Biochemist: The target is a bacterial transcriptional regulator: MSIRCEVTIRLDKCALFFKALSDETRRKIIELLKKQEMCVSEIVDNFSMAQPSITHHLSILKNAGLVDCKKVGKQVYYFVDCCCLEDCCKEIMKRFEVNL

The starting antibody Fv, with each chain numbered sequentially, is: VH: DVQLQESGPSLVKPSQTLSLTCSVTGDSVTSKLWSWIRKFPGNRLEYMGYVNAFGDLGYNPSLKSRISITRDTSKNQYYLDLNSVTTEDTATYYCANRPMSYWGQGTLVTVSA VL: DIVLTQSPATLSVTPGNSVSLSCRASQSIMKELHWYQQKSHESPRLLIKYASELESGIPSRFSGSGSGTDFTLSINSVETEDFGMYFCQQSYKPPWTFGGGTKLEIK

The predicted pose of the binder on its target:
């Protein structure tokens, strides 16, 4: 197994995105949020885990720039914010010469 | 508005399989975590299991080898199968979402020879 | 399994008075505790979710409090329509479990 170090700096943001998406729960959260914006309790209602576990996953997604939140009244709503994800995916496909 | 309706037999013989259907209207069976709950004579409630928006399943260990929950997205329904029933499975069966804001009306199932 | 113990088992009250119902968990469930009302021949109705969040359409005379192991449902100025069974339920750790219930009846 070899590790490619030559593009580490240029791919740091892409690596953060992919690390955040490596977890099955976080991918499922993204699937939910692609359909509609949700507050934490609404997200939790789709899983068998407690709210602190979901909040932790949301913070990871937010730190990676995959989701963001906004305050509506007393509630905080999360939504998908993947403006850079397409660019990261395109750059990876370009570097490995993958055509789709 | 979301509505849930249970359907199935009201009488089942011991050792048979209890099969119930929950019909969901006003929402998609793929949009929420959907549950089966039962209430025994004497007002004891038991959470039986769920199917969530992703098709993941969770079962109460007390029912482990006897319970099966499935869904049919084209009919917008989800199902309960409880194998090898005994008279102790006599209860009112409910379908509900999480955190159970919506409940079906309940269906009494009696297990009797 | 997480055991929820509700007390008292039966509570007799004159309409207009206030009451508190207790639910105690066998281990910390943080705020993952929900309250339901069930009247005779009806399905359960969600009153309070996540210990203290009032469900939409539920009268403000209902309120919930607590965290960890000790939880309380309060009903200010009980009305005749409030009589029936009350159940707590935890969603912290599968299998999710219900309390044994408190019957609220007219004195």
């Amino acid at each position: 197994m070899s590790i490619r170090c030559e593009v580490t700096i240029r791919l740091d943001k892409c690596a953060l995105f992919f690390k955040a998406l490596s977890d099955e729960t976080r991918r499922k959260i993204i699937e939910l949020l692609k359909k509609q914006e949700m507050c934490v309790s609404e997200i939790v209602d789709n899983f068998s885990m407690a709210q602190p576990s979901i909040t932790h996953h949301l913070s990871i997604l937010k730190n990676a720039g995959l989701v963001d939140c906004k305050k509506v009244g007393k509630q905080v709503y999360y939504f998908v914010d993947c403006c850079c994800l397409e660019d990261c995916c395109k750059e990876i496909m370009k570097r490995f010469e993958v055509n789709l | 508005d979301v509505q849930l309706q249970e359907s199935g037999p009201s009488l089942v013989k011991p050792s048979q399989t209890l099969s119930l259907t929950c019909s969901v209207t006003g929402d998609s069976v793929t949009s929420k975590l959907w549950s089966w709950i039962r209430k025994f004579p004497g007002n004891r409630l038991e959470y039986m299991g769920y199917v969530n928006a992703f098709g993941d399943l969770g079962y109460n260990p007390s029912l482990k080898s006897r319970i099966s929950i499935t869904r049919d997205t084209s009919k917008n329904q989800y199902y309960l199968d409880l194998n090898s029933v005994t008279t102790e499975d006599t209860a009112t069966y409910y379908c509900a979402n999480r955190p159970m804001s919506y409940w079906g009306q309940g269906t009494l199932v009696t297990v009797s020879a | 399994d997480i055991v929820l113990t509700q007390s008292p088992a039966t509570l007799s009250v004159t309409p207009g008075n206030s009451v508190s119902l207790s639910c105690r968990a066998s281990q910390s469930i943080m705020k993952e505790l929900h309250w339901y009302q069930q009247k005779s021949h009806e399905s359960p109705r969600l009153l309070i979710k996540y210990a203290s969040e009032l469900e939409s359409g539920i009268p403000s005379r209902f309120s919930g409090s607590g965290s960890g192991t000790d939880f309380t449902l309060s009903i200010n100025s009980v009305e005749t329509e409030d009589f029936g069974m009350y159940f707590c339920q935890q969603s912290y750790k599968p299998p999710w479990t219900f309390g044994g219930g408190t019957k609220l009846e007219i004195k």

Structural biologist: Every structure and outcome here is computed, and none has been confirmed by experiment.

Biochemist: In the first trial, is predicted binding gained or reduced with the light-chain swap L:Y50Q?

Structural biologist: Neither, so the starting design remains the incumbent. L:Tyr50 in CDR-L2 hydrogen-bonds to target Asp45, while glutamine only grazes target Gln51. That bond seems dispensable.

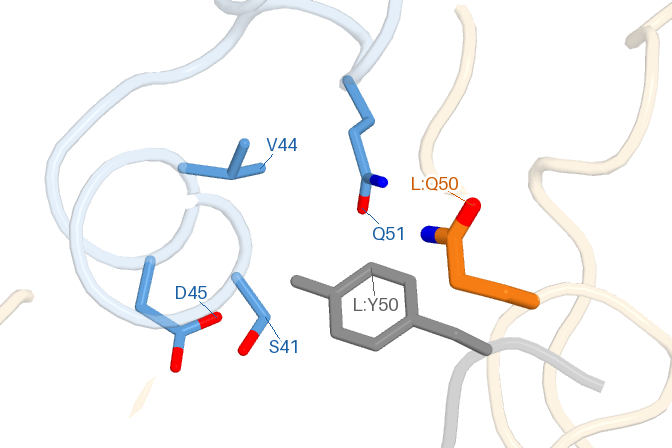
L:Y50Q near target Asp45 and Gln51, with the old side chain gray, the new one orange and target residues blue. Each close-up shows one of several predicted models, with close polar atoms joined by dashes; the description keeps to bonds found in a majority of the models.

Biochemist: Does the heavy-chain swap H:T30D improve predicted binding?

Structural biologist: No, it's roughly neutral and is left behind. Neither side chain at this CDR-H1 position makes lasting contact with the target.

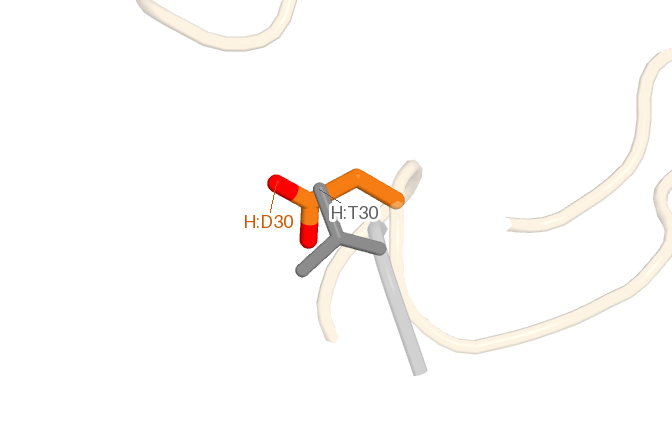
H:T30D, with no target residue close enough to draw.

Biochemist: Is H:L33G + H:F54Y + L:Y50W predicted to strengthen or weaken binding?

Structural biologist: To weaken it. In the incumbent, H:Leu33 rests against target Phe47, and H:Phe54 against target Lys28, Leu32 and Phe47. Glycine would remove some of that hydrophobic cover, but the variant has no reliable placement and no single swap can be blamed.

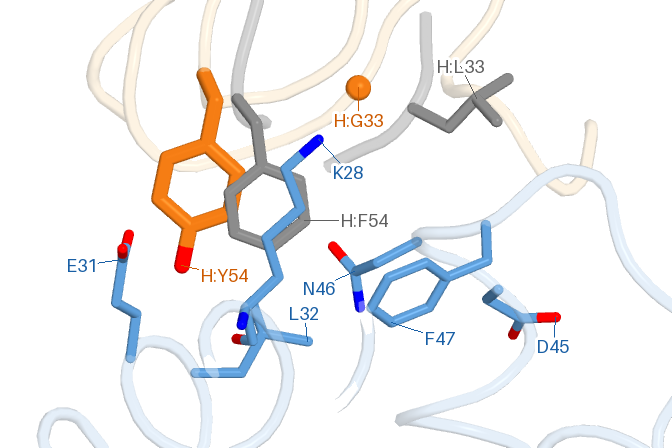
H:F54Y and H:L33G overlaid on the incumbent's pose, near target Lys28, Leu32 and Phe47.

Biochemist: Does H:N52S + H:F54E favour or disfavour binding?

Structural biologist: It disfavours predicted binding, and the pose is uncertain. In CDR-H2, H:Asn52 only brushes target Asn46, whereas H:Phe54 covers a largely nonpolar patch. Putting a carboxylate there is plausibly costly, though the swaps aren't separated.

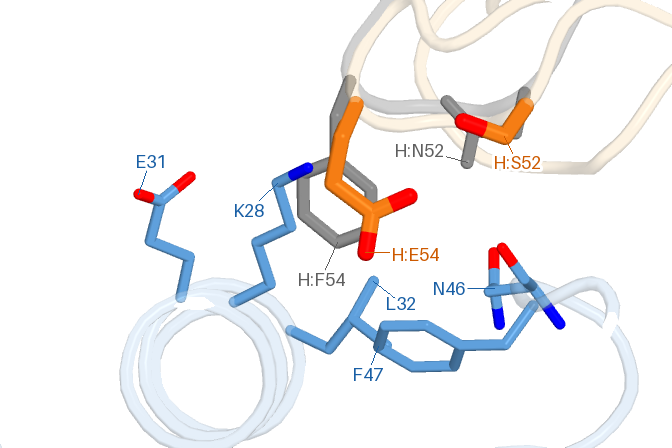
H:F54E and H:N52S overlaid on the incumbent's pose, near target Leu32, Asn46 and Phe47.

Biochemist: Is H:K32G better, worse or the same as the incumbent?

Structural biologist: Far better in predicted binding, and it becomes the incumbent. H:Lys32 hardly reaches target Asn46, but glycine hydrogen-bonds to it through the backbone. Neighbouring H:Leu33 gains a backbone-to-backbone bond with target Asp45 and packing against Ser48, while H:Arg98 gains a bond to the target's Met49 backbone.

Glycine probably lets CDR-H1 settle closer. That apparently outweighs the contacts that H:Pro99 and L:Tyr50 lose with target Asp45, and L:Tyr92 with target Ala50.

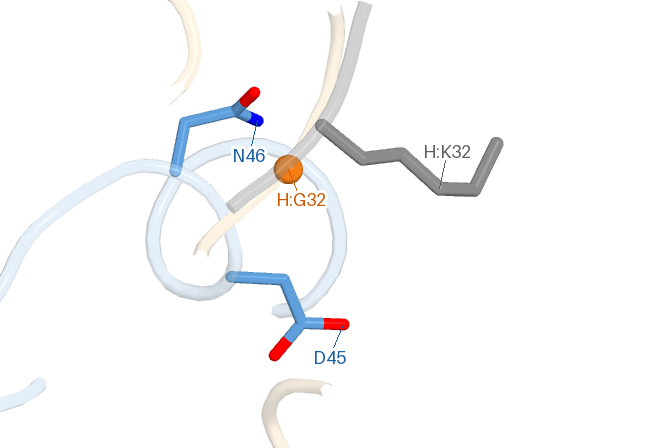
H:K32G beside target Asp45 and Asn46.

Biochemist: H:L57I + L:P94T: keep or toss?

Structural biologist: Keep; predicted binding improves. The contacts don't explain why: H:57 has no persistent target partner, and L:94 only skims target Ser48, both before and after.

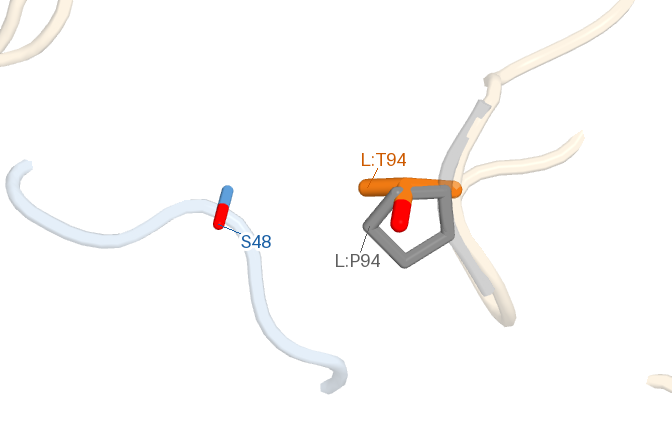
L:P94T beside target Ser48.

Biochemist: Is binding gained or reduced with H:S31N?

Structural biologist: Neither in the prediction, so the incumbent stays. Serine and asparagine both just graze target Asn46, and losing H:Leu33's packing against that residue seems to cost little.

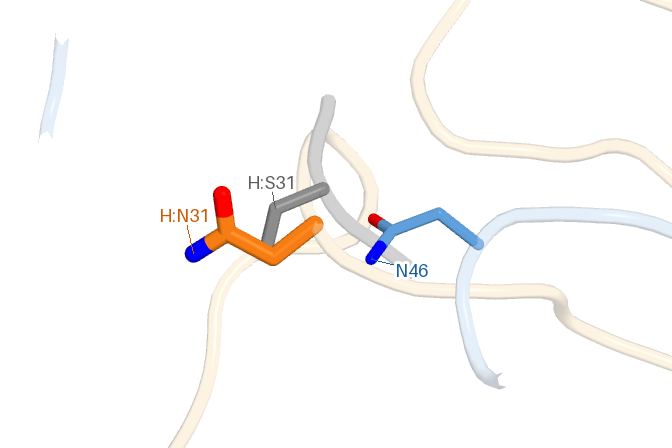
H:S31N beside target Asn46.

Biochemist: Does H:F54M improve binding?

Structural biologist: No, predicted binding is far worse. Methionine still lies against target Lys28 and Phe47 but loses Leu32. Hydrophobicity alone seems insufficient here; a broad, rigid ring probably fills the patch better than a flexible chain.

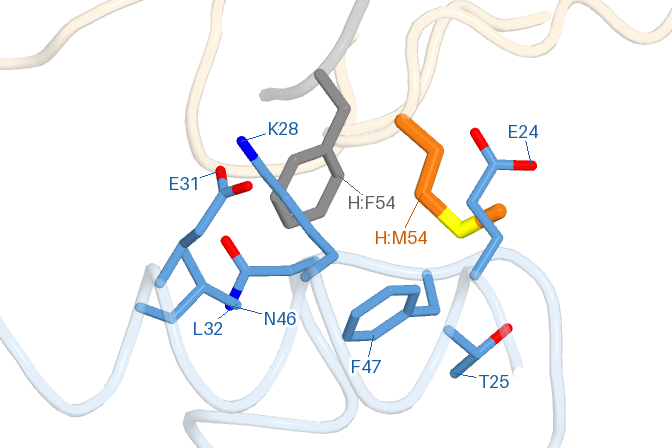
H:F54M among target Lys28, Leu32 and Phe47.

Biochemist: Is H:S31N + H:D56K predicted to strengthen or weaken binding?

Structural biologist: To weaken it greatly. H:Asp56 forms a salt bridge with target Lys28, while lysine finds no stable partner. Target Asn46 also loses packing from H:Leu33 and a bond from H:Asn52 to its backbone. H:Asn31 merely brushes target Lys35 and Asn46, and H:Pro99 regains target Asp45. Since H:S31N alone is neutral, suspicion falls on the charge reversal.

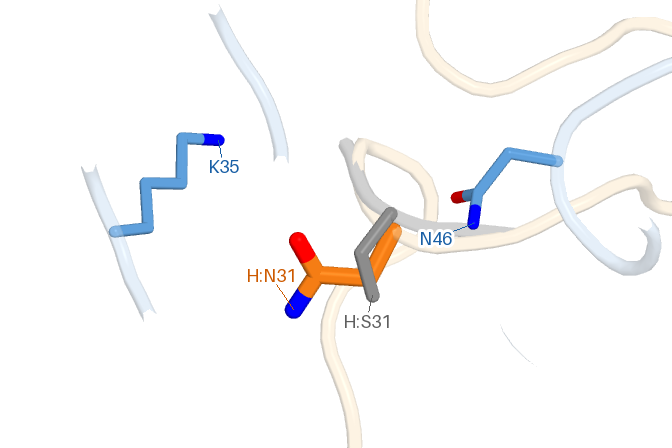
H:S31N near target Lys35 and Asn46.

Biochemist: Does H:F54Y + L:T94M favour or disfavour binding?

Structural biologist: It disfavours predicted binding despite new contacts. H:Tyr54 hydrogen-bonds to the target's Lys28 backbone, and L:Met94 packs against target Ser48. The tyrosine keeps target Lys28 and Phe47 but, like methionine there, loses Leu32. That may be the cost, although either swap could be responsible.

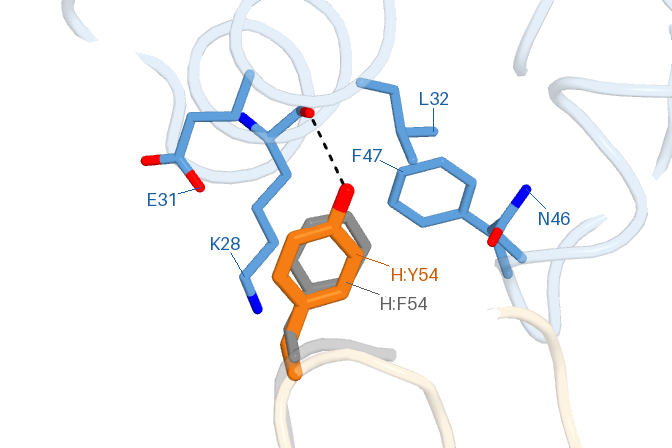
H:F54Y among target Lys28, Leu32 and Phe47.

Biochemist: Is H:G32S + H:F54L + H:R98S better, worse or the same as the incumbent?

Structural biologist: Far worse by prediction, with no dependable pose. In the incumbent, H:Arg98 of CDR-H3 bonds to the target backbone at Val44, Phe47 and Met49, a span serine is unlikely to cover. The H:Phe54 ring and H:Gly32 go too, so the blame can't be divided.

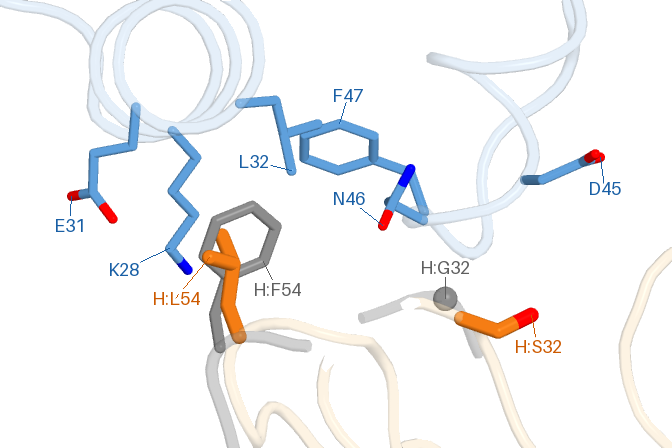
H:F54L and H:G32S overlaid on the incumbent's pose, near target Leu32, Asn46 and Phe47.

Biochemist: H:D56N + L:E32R: keep or toss?

Structural biologist: Toss; predicted binding worsens sharply, and the new contacts are uncertain. Asparagine lacks the charge that pairs H:Asp56 with target Lys28. L:Glu32 in CDR-L1 lies against target Ala50 and bonds to the Gln51 backbone, presumably as an acceptor, a role arginine's side chain can't fill. Either loss could matter.

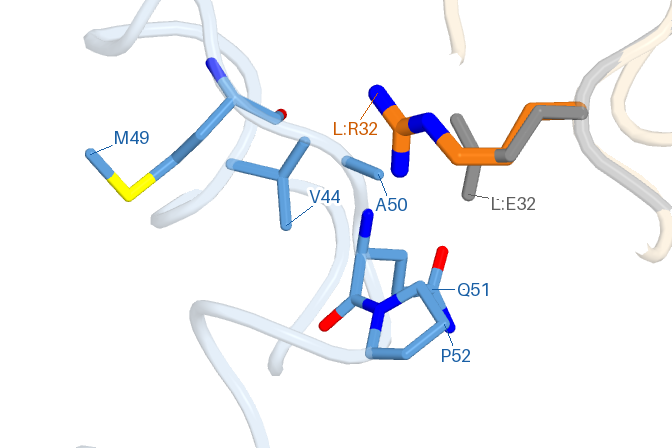
L:E32R overlaid on the incumbent's pose, near target Ala50, Gln51 and Pro52.

Biochemist: Is binding gained or reduced with H:D56K alone?

Structural biologist: Greatly reduced in the prediction. The salt bridge to target Lys28 disappears, as do the contacts of H:Leu33 and H:Asn52 with target Asn46. In this setting, lysine facing lysine may unsettle the neighbouring loops.

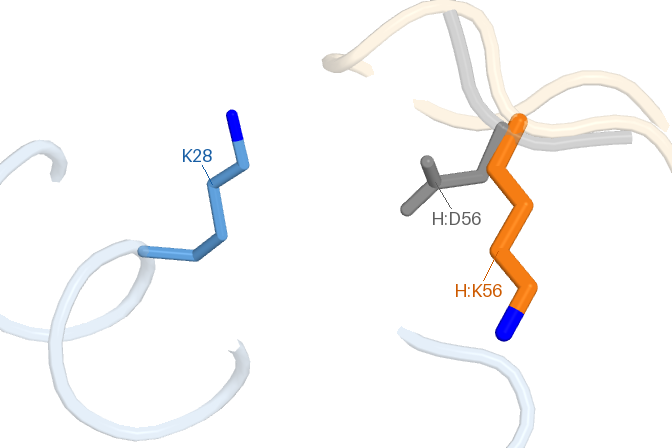
H:D56K beside target Lys28.

Biochemist: Does H:W34R + H:N52D + H:D56K improve binding?

Structural biologist: Yes, predicted binding improves, and this becomes the incumbent. H:Lys56 only grazes target Lys28, H:Asp52 gives up the bond to the target's Asn46 backbone, and H:34 has no regular target contact either way. H:Gly32 and H:Leu33 also let go of target Asn46, but H:Ala53 now packs against it and bonds backbone to backbone.

So the salt bridge isn't essential. Perhaps H:Asp52 offsets the added positive charge and helps reseat CDR-H2, but neither companion swap is tested alone.

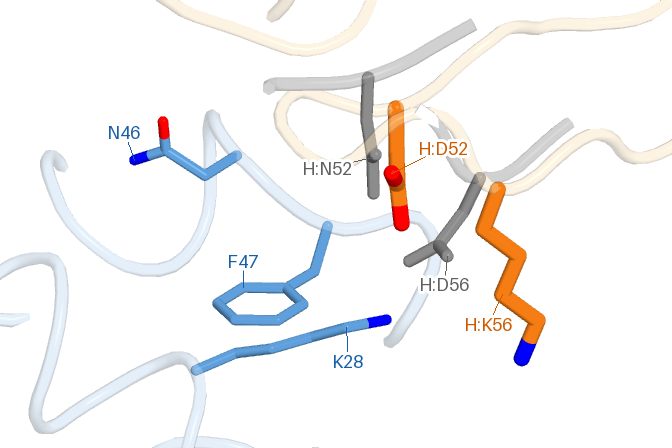
H:N52D and H:D56K near target Lys28, Asn46 and Phe47.

Biochemist: Is L:K93E predicted to strengthen or weaken binding?

Structural biologist: Neither, so L:Lys93 stays. This CDR-L3 position has no consistent target contact with either charge, which may be why the reversal is tolerated.

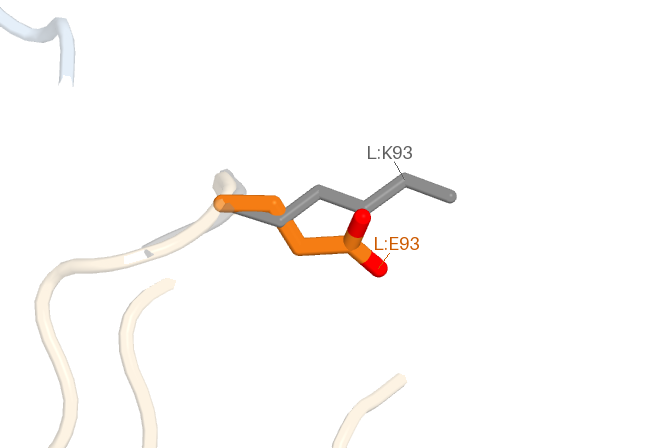
L:K93E, with no target residue close enough to draw.

Biochemist: Does H:A53N + L:Y50I favour or disfavour binding?

Structural biologist: It strongly disfavours predicted binding. H:Asn53 still touches and hydrogen-bonds to target Asn46, but the backbone-to-backbone pairing is gone. L:Ile50 also loses the packing that tyrosine now makes against target Gln51. This trial can't separate those losses.

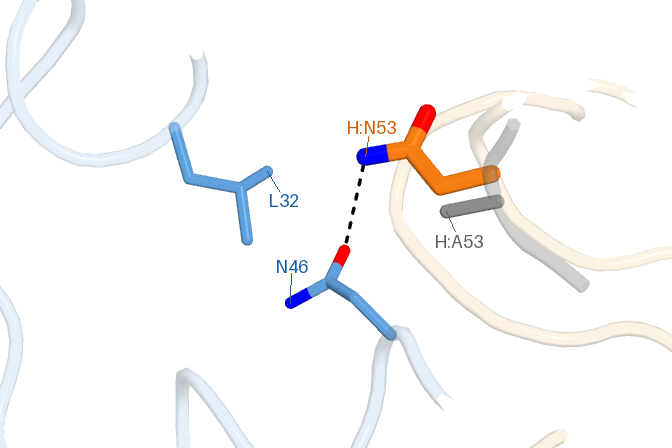
H:A53N near target Leu32 and Asn46.

Biochemist: Is H:R98W better, worse or the same as the incumbent?

Structural biologist: Far worse in predicted binding, and the variant can't be placed with confidence. Arginine bonds to the target backbone at Val44, Phe47 and Met49 while lying against Val44 and Asp45. Tryptophan offers bulk, but probably can't reproduce the guanidinium group's fan of hydrogen-bond donors.

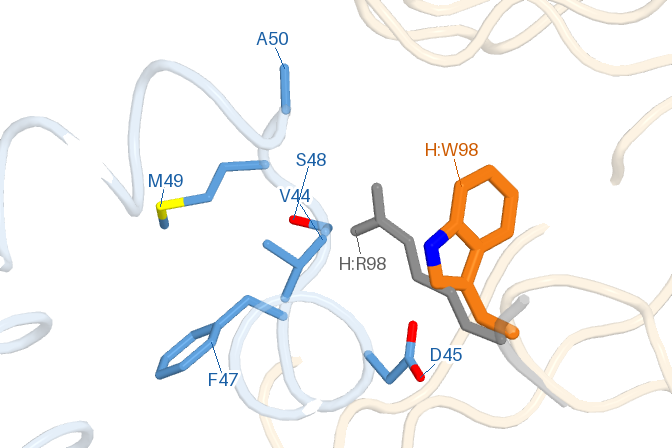
H:R98W overlaid on the incumbent's pose, near target Val44, Asp45, Phe47 and Met49.

Biochemist: H:L33F + H:Y50R + H:R98P: keep or toss?

Structural biologist: Toss; predicted binding falls steeply, again without a trustworthy pose. Proline can't supply the bonds of H:Arg98. The other swaps may disturb H:Leu33's fit against target Phe47 and Ser48, and H:Tyr50's hydrogen bond to that serine, but their shares are unknown.

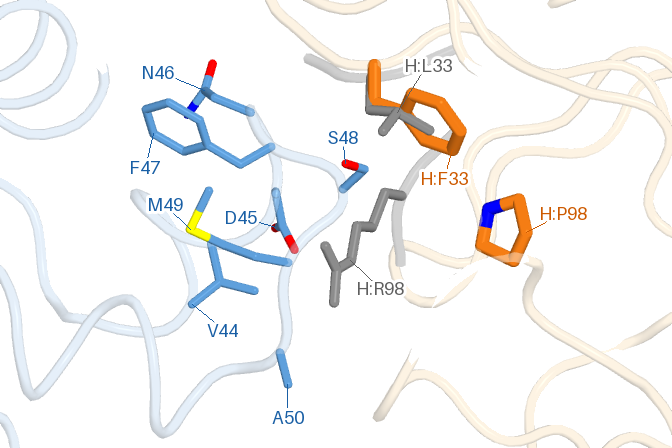
H:L33F and H:R98P overlaid on the incumbent's pose, near target Val44, Asp45, Phe47 and Ser48.

Biochemist: Which design comes out best overall?

Structural biologist: The one carrying H:K32G + H:W34R + H:N52D + H:D56K + H:L57I + L:P94T, predicted to bind far better than the start: VH: DVQLQESGPSLVKPSQTLSLTCSVTGDSVTSGLRSWIRKFPGNRLEYMGYVDAFGKIGYNPSLKSRISITRDTSKNQYYLDLNSVTTEDTATYYCANRPMSYWGQGTLVTVSA VL: DIVLTQSPATLSVTPGNSVSLSCRASQSIMKELHWYQQKSHESPRLLIKYASELESGIPSRFSGSGSGTDFTLSINSVETEDFGMYFCQQSYKTPWTFGGGTKLEIK

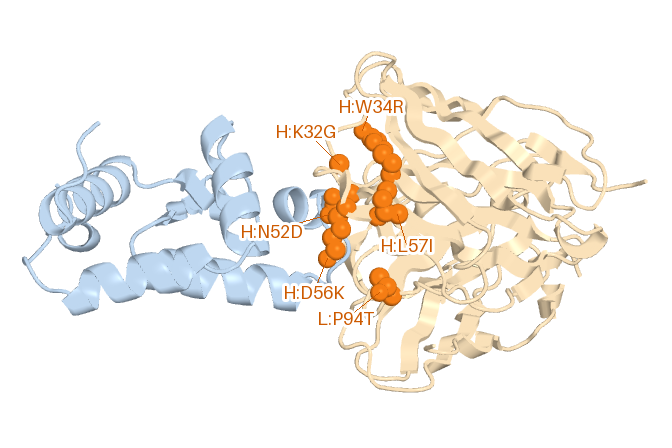
The whole final complex, target pale blue and binder pale orange, with side chains that differ from the start as orange spheres.

Biochemist: What does this target want from a binder?

Structural biologist: The predictions favour hydrogen bonds to its backbone from Val44 to Gln51, together with cover for the neighbouring hydrophobic patch. That means arginine at H:98, phenylalanine at H:54 against target Lys28, Leu32 and Phe47, and glycine at H:32, which seems to let H:Leu33 pair with target Asp45. Though tested only in combinations, small H:Ala53 at target Asn46, H:Leu33 and H:Tyr50 at target Ser48, and acidic L:Glu32 at target Gln51 also look worth preserving.

They disfavour replacing H:Arg98, trading H:Phe54 for a flexible or more polar side chain, and introducing H:Lys56 by itself. That lysine is favoured only in the company of H:Arg34 and H:Asp52.